# A helical minibinder against a *Thermodesulfovibrio* hydrogenase maturation protease

Target, the hydrogenase maturation protease of *Thermodesulfovibrio* sp.: MQKKLNLEDFLDRLSGKIIIAGIGNSLRGDDAVGSYIVKNLQGRIKAVTLDCEDSPEKYIDKFIDLKPDLIIFIDAMRLNRQPGELIIISNKDIANKGTITHQTNLHLIIHYIKLHINPQIFIIGIQPEDTTFGNSISHKVRETANIICELFIERLSNDK

Starting binder, a 64-residue minibinder: NEEELEAFKDFLMAYAAANGLEIVDTGERLKVYITDPGPDPKILEAVQILARQFDRARRALRAQ

Co-folded model of the target and the binder:
Amino acid sequence: MQKKLNLEDFLDRLSGKIIIAGIGNSLRGDDAVGSYIVKNLQGRIKAVTLDCEDSPEKYIDKFIDLKPDLIIFIDAMRLNRQPGELIIISNKDIANKGTITHQTNLHLIIHYIKLHINPQIFIIGIQPEDTTFGNSISHKVRETANIICELFIERLSNDK
Amino acid sequence: NEEELEAFKDFLMAYAAANGLEIVDTGERLKVYITDPGPDPKILEAVQILARQFDRARRALRAQ
């Protein structure tokens, strides 16, 4: 059984040194969603934003060197849900697996990070509609992405 | 520690094997070989990066 967190409740608990890492392929429609989100957050929130594109393994040294309290990965995930729906997965839920496993590369990266530091780790998974090469992000997925950005900015604003 | 790092190596080797790759540990570095035709190029690249990360971490531990 996967543990699901209400997005607003999740965001209310954010504290400490945070990295928000977007995963996405900008050439393949909704697979760009993680990258899209972090690009929109850069410079606007009190968290490190990291656009990993489709190769989060290339950023392992940065995760380890920054020694965050919390890492949030944002990625498209096939969840057998309606397009634009999301879930929030803790690293405990990843370890208990009974879900879609096309994210096994990310599991390896998380395992390696945890050999060196001890952050809390969450994944925000967004159900894609269309990942066709050359397409932009679909309306449903962009809607969810914009809501996520607004909530992060509201909770973690740089301004005061 | 080296024991935890060796456990990661076992996990990486199992992941590679499931994806048409074989990792051989020479004692100095991990070598990555293709064992099935046409592995996913992104998986190959990720395994190569993680193998290099492992090699670097192991060298650092042995230099202490």

The site on the target has two neighbouring parts. One is a helical surface of hydrophobic and histidine side chains, including Leu108, His111, Tyr112 and Leu115. The other is a charged stretch running from the loop residue Asp54 into a helix that carries Glu57, Lys58 and Asp61, along with the nonpolar Ile60. The binder's first helix lies against the former, and its second helix reaches both.

All structures and binding outcomes described here come from computational prediction, not from measurement. Each variant is made from, and compared with, the best design so far, called the reference.

## The second helix along the charged stretch

The first variant carries Leu50Met and is predicted to bind worse than the starting design. In the reference, the binder's Leu50 rests against target Leu108. Methionine keeps that contact and extends to target Ile60 and Tyr112, while binder Leu12 gains contact with Leu108 and binder Gln53 loses contact with Ile60. Touching more of the target brings no benefit here, perhaps because the longer, more flexible chain crowds its neighbour.

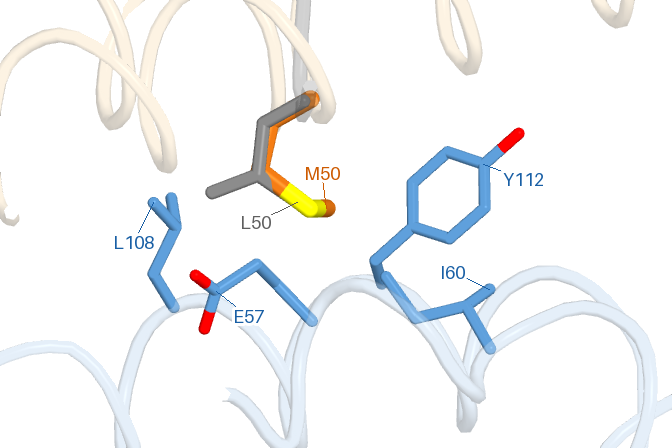
Leu50Met beside target Ile60, Leu108 and Tyr112, with the old side chain in gray, the new one in orange and target residues in blue. Dashes in these pictures mark polar contacts in a single prediction; the text goes by what most predictions agree on, which may be fewer bonds.

Arg56Glu is expected to reduce affinity. The binder's arginine forms a salt bridge with target Asp61, whereas glutamate finds no lasting partner. The likely cost is the loss of that ion pair, possibly compounded by placing a negative charge near an acidic residue.

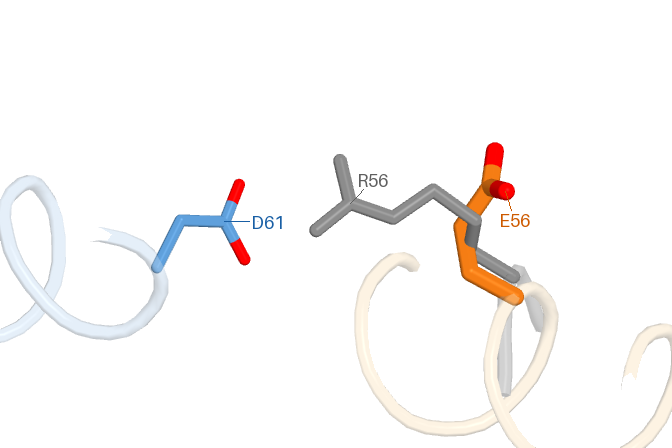
The binder's Arg56Glu swap and target Asp61.

With Ile49Leu, the modelled interaction gets weaker. Both isomers lie against target Glu57 and Lys58, whose side chains offer nonpolar carbons beneath their charged tips. The only contact lost is a neighbour's, between binder Gln53 and target Ile60. Moving the branch point may disturb local packing, but the contacts do not settle the cause.

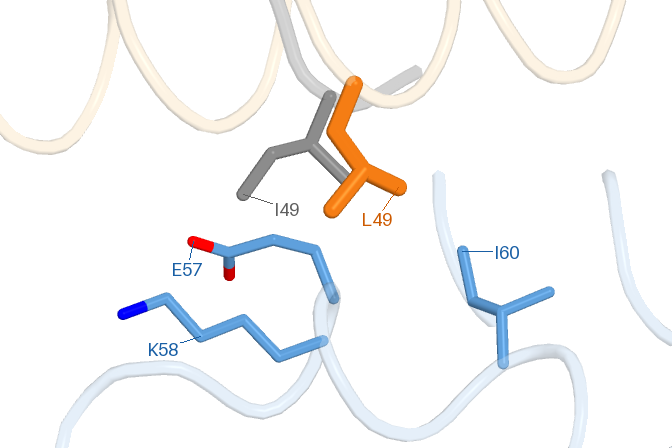
Ile49Leu shown with target Glu57, Lys58 and Ile60.

## The hydrophobic surface and the acidic flank

Phe8Asp has a strongly negative predicted effect. In the reference, this ring on the binder's first helix nestles among target Leu108, His111, Tyr112 and Leu115. With aspartate, the binder can no longer be placed reliably on the target. A short, charged side chain would leave much of that surface uncovered and be costly to strip of water, which probably explains so large a change.

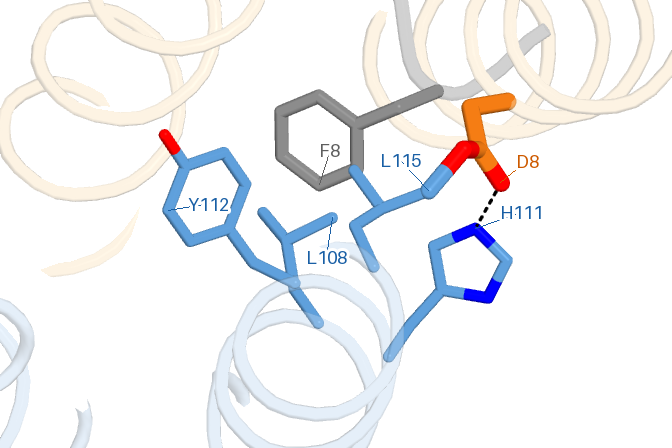
Phe8Asp among target Leu108, His111, Tyr112 and Leu115.

Back on the second helix, Ile49Arg is expected to hurt severely. The isoleucine's contacts with target Glu57 and Lys58 give way to a complex with no dependable geometry. Arginine could in principle pair with Glu57, but it also brings bulk and a positive charge next to Lys58, and either might be hard to accommodate.

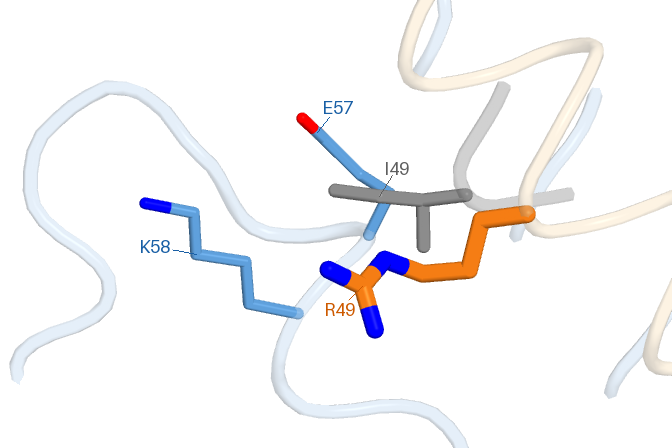
Ile49Arg next to target Glu57 and Lys58.

The double swap Leu5Ala and Lys42Ala is predicted to bind far worse. In the reference, binder Leu5 only grazes target Tyr112 and Leu115, while binder Lys42 forms a salt bridge with target Asp54. With both shortened, the binding arrangement becomes uncertain. The loss cannot be assigned to either swap, since both are made together.

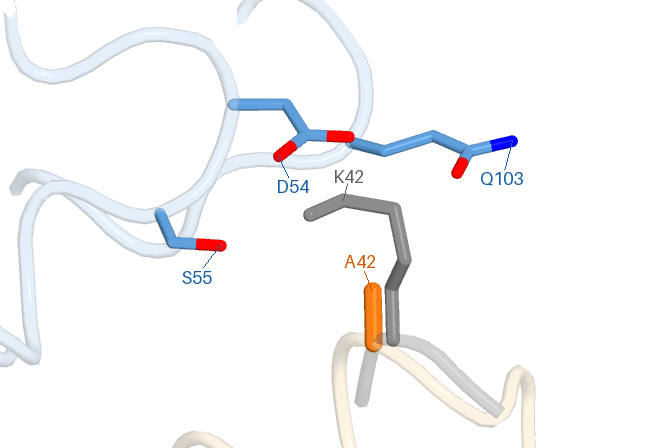
The Lys42Ala swap with target Asp54, Ser55 and Gln103.

## The histidines and the area around target Tyr112

Phe11Leu is expected to enhance affinity. The binder's phenylalanine leans on target His111, and leucine does the same, so the contacts alone do not explain the gain. An aromatic ring is evidently unnecessary here, and a smaller side chain may sit more easily against the histidine. This variant becomes the reference.

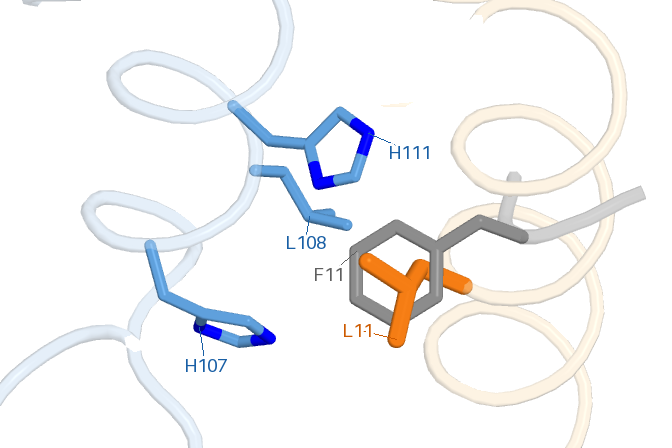
Phe11Leu near target His107, Leu108 and His111.

When Leu11Glu and Ala57Asp are introduced together, the modelled interaction gets stronger. Where binder Leu11 simply touches target His111, glutamate hydrogen-bonds to His107 and His111 and lies against His107 and Leu108. On the second helix, the binder's new Asp57 retains the alanine's contact with target Tyr112 and adds hydrogen bonds to Tyr112 and His116. Binder Gln53 meanwhile loses its hydrogen bonding to Tyr112 and its contact with Ile60.

Carboxylates are good acceptors for histidine NH and tyrosine hydroxyl groups, so either swap could contribute, and their shares cannot be separated. Both are carried forward in the new reference.

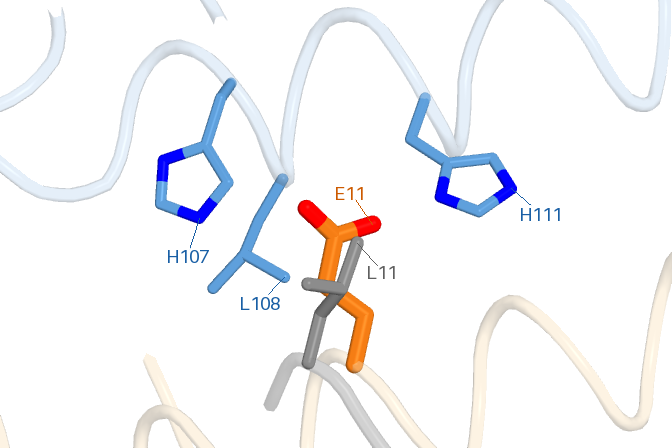
Leu11Glu with target His107, Leu108 and His111.

For Arg56Tyr, the predicted effect is negative. The binder again gives up its salt bridge with target Asp61, and the tyrosine makes no persistent contact in return. Since an acidic and an aromatic replacement both fall short, the arginine's positive charge and reach seem to be what this position contributes.

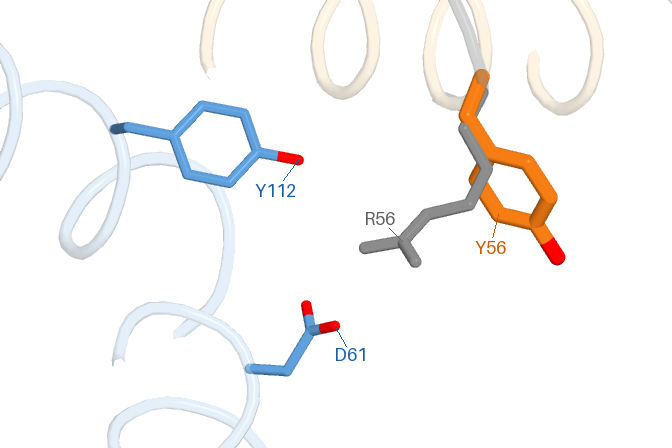
Arg56Tyr shown with target Asp61 and Tyr112.

Gln53Leu is predicted to bind better. In the current reference, the binder's glutamine hydrogen-bonds to target Asp61 and touches Tyr112. Leucine gives up the hydrogen bond but fits against both Ile60 and Tyr112. Covering these nonpolar surfaces is plausibly worth more than a polar interaction that must compete with water. Leu53 is kept, and the variant takes over as the reference.

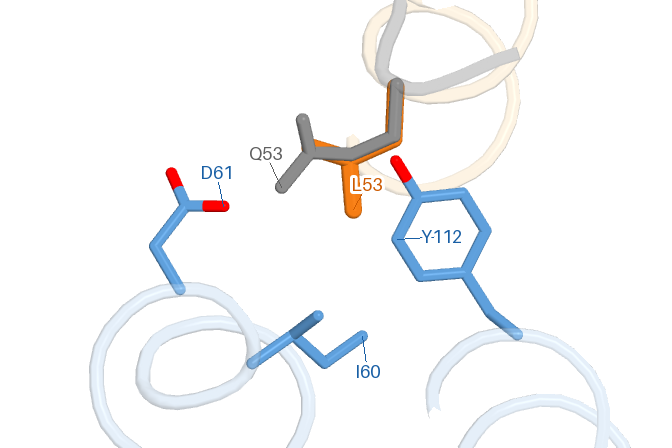
Gln53Leu beside target Ile60, Asp61 and Tyr112.

## Around target Lys58, Ile60 and His111

Glu45Lys leaves predicted affinity about the same. The binder's glutamate pairs with target Lys58, while lysine has no consistent contact, and the nearby salt bridge from binder Lys42 to target Asp54 also disappears. These ion pairs appear to contribute little on balance, perhaps because water solvates the separated charges well. The reference retains Glu45.

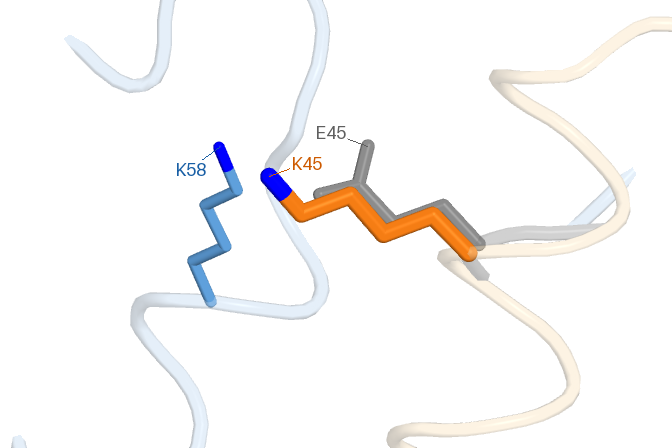
The binder's Glu45Lys swap and target Lys58.

Leu53Glu is expected to reduce affinity sharply. Unlike the binder's leucine, glutamate does not engage target Ile60, although it still touches Tyr112 and gains a backbone hydrogen bond to it. Its carboxylate also lies close to target Asp61. Lost nonpolar packing and repulsion between like charges probably act together, making this a poor place for an acid.

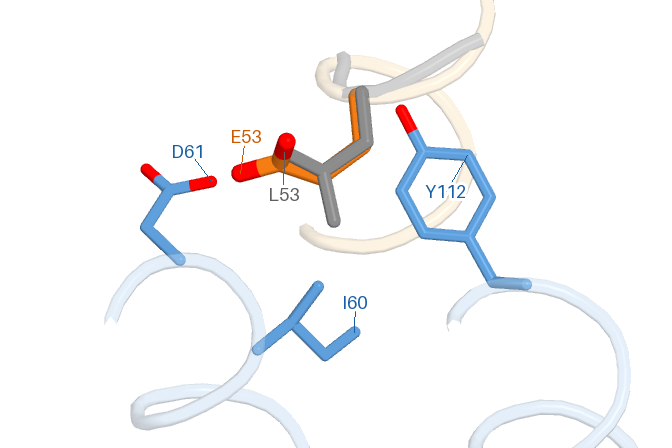
Leu53Glu with target Ile60, Asp61 and Tyr112.

On the first helix, Ala7Ser makes no appreciable difference to predicted binding. Alanine and serine alike only brush target His111, and the added hydroxyl gains no hydrogen bond to the target. The position seems too peripheral for such a small change to matter, and Ala7 stays.

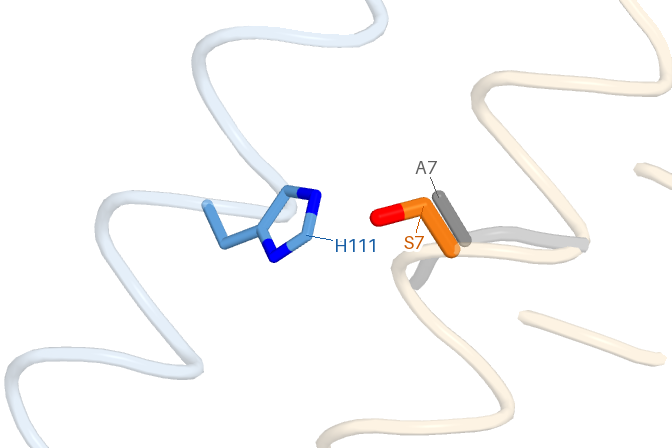
Ala7Ser near target His111.

The swap Leu53Ile is expected to hurt. Isoleucine preserves the binder's contacts with target Ile60 and Tyr112 and adds a backbone hydrogen bond to Tyr112, while binder Glu11 picks up packing against target His111. None of this accounts for the decline. Isoleucine branches closer to the backbone and favours helices less than leucine does, so shape may matter here as well as hydrophobicity.

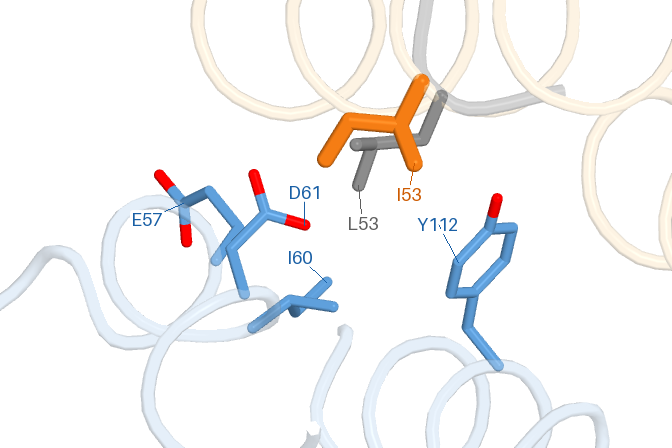
Leu53Ile among target Glu57, Ile60, Asp61 and Tyr112.

## Across the interface, from target Leu115 to Asp54

With Ile49Gln, the modelled interaction is essentially unchanged. The binder's glutamine stays against target Glu57 but no longer touches Lys58, and binder Glu45 loses its salt bridge to that lysine. Position 49 therefore need not be hydrophobic, at least in this reference. Given the earlier results for leucine and arginine, it may be more sensitive to shape and charge than to polarity. Ile49 is retained.

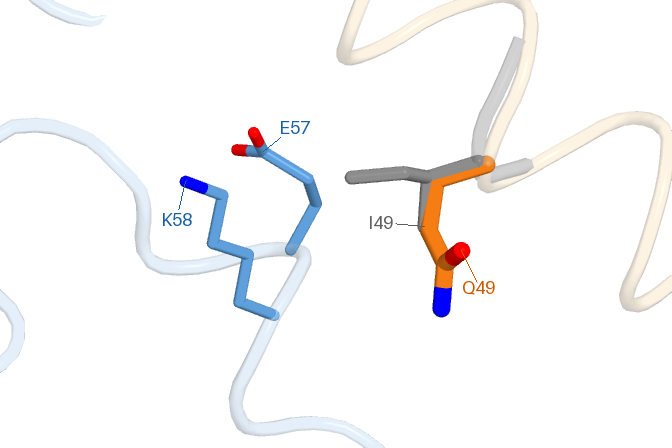
Ile49Gln next to target Glu57 and Lys58.

Phe8Arg is predicted to bind much worse. Arginine still reaches target His111 and Leu115, but loses the ring's contacts with Leu108 and Tyr112. The disruption spreads along the binder's first helix: Glu11 no longer packs against target His107 or Leu108, and Leu12 also parts from Leu108. A new backbone hydrogen bond from binder Leu53 to target Tyr112 does not compensate. With either charge disfavoured at position 8, the surface appears to call for a broad, nonpolar side chain.

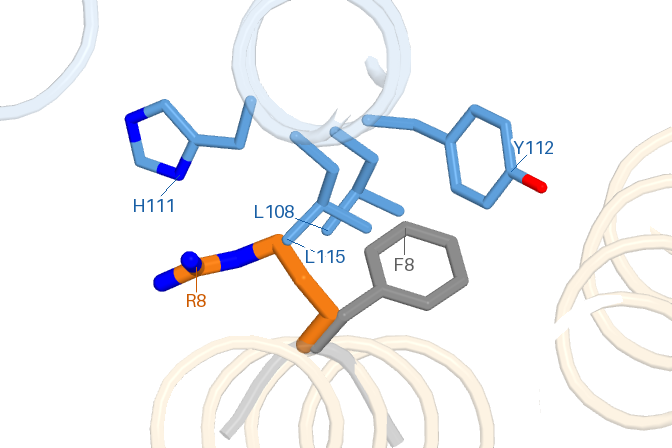
Phe8Arg among target Leu108, His111, Tyr112 and Leu115.

The predicted effect of Lys42Arg is neutral. Like the binder's lysine, arginine lies against target Asp54 and forms a salt bridge with it, and it adds a hydrogen bond to that residue's backbone. The extra bond brings no clear advantage, suggesting that the two basic residues serve about equally well. The reference keeps Lys42.

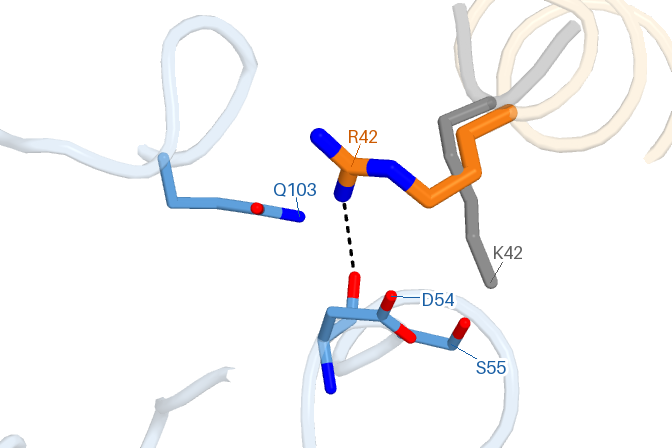
Lys42Arg with target Asp54, Ser55 and Gln103.

## What the target asks of a binder

The best design overall carries Phe11Glu, reached by way of leucine, together with Gln53Leu and Ala57Asp. It is predicted to bind far better than the starting design, and its interface is modelled with confidence.

Final binder: NEEELEAFKDELMAYAAANGLEIVDTGERLKVYITDPGPDPKILEAVQILARLFDRDRRALRAQ

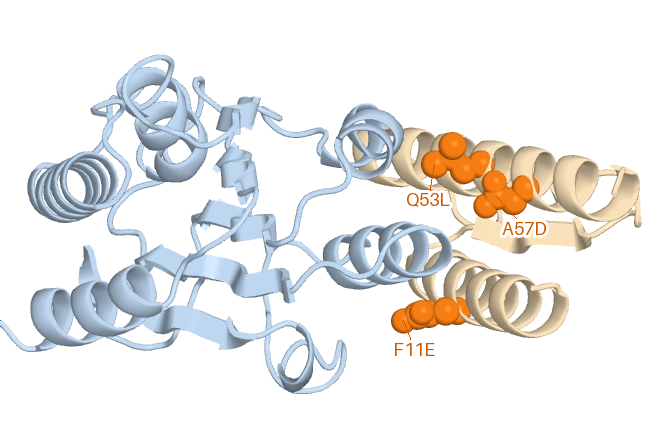
The whole final complex, with the target in pale blue, the binder in pale orange and the side chains that differ from the start as orange spheres.

The predictions favour a nonpolar centre. Binder Phe8 covers target Leu108, His111, Tyr112 and Leu115, and binder Leu53 covers Ile60 and Tyr112. Leucine is preferred over glutamine, isoleucine and glutamate at position 53, and over methionine at position 50, which faces target Leu108. Binder Leu12 and Tyr15 also rest on Leu108, and Tyr15 hydrogen-bonds to target Thr104, although neither position is varied.

Around this centre, the predictions favour polar groups matched to specific partners. Binder Glu11 meets target His107 and His111, and binder Asp57 meets Tyr112 and His116, with the benefit shown only for the pair. Arginine is preferred at binder position 56, opposite target Asp61. There is more latitude elsewhere in the binder: position 7 accepts alanine or serine, 42 lysine or arginine, 45 glutamate or lysine, and 49 isoleucine or glutamine.

The changes to avoid most, according to the predictions, are a charged residue at binder position 8, an acid at 53, arginine at 49, and shortening Leu5 and Lys42 to alanine together. Even the conservative swaps Ile49Leu, Leu50Met and Leu53Ile are expected to cost affinity, so along the second helix a side chain's shape deserves as much attention as its chemical class.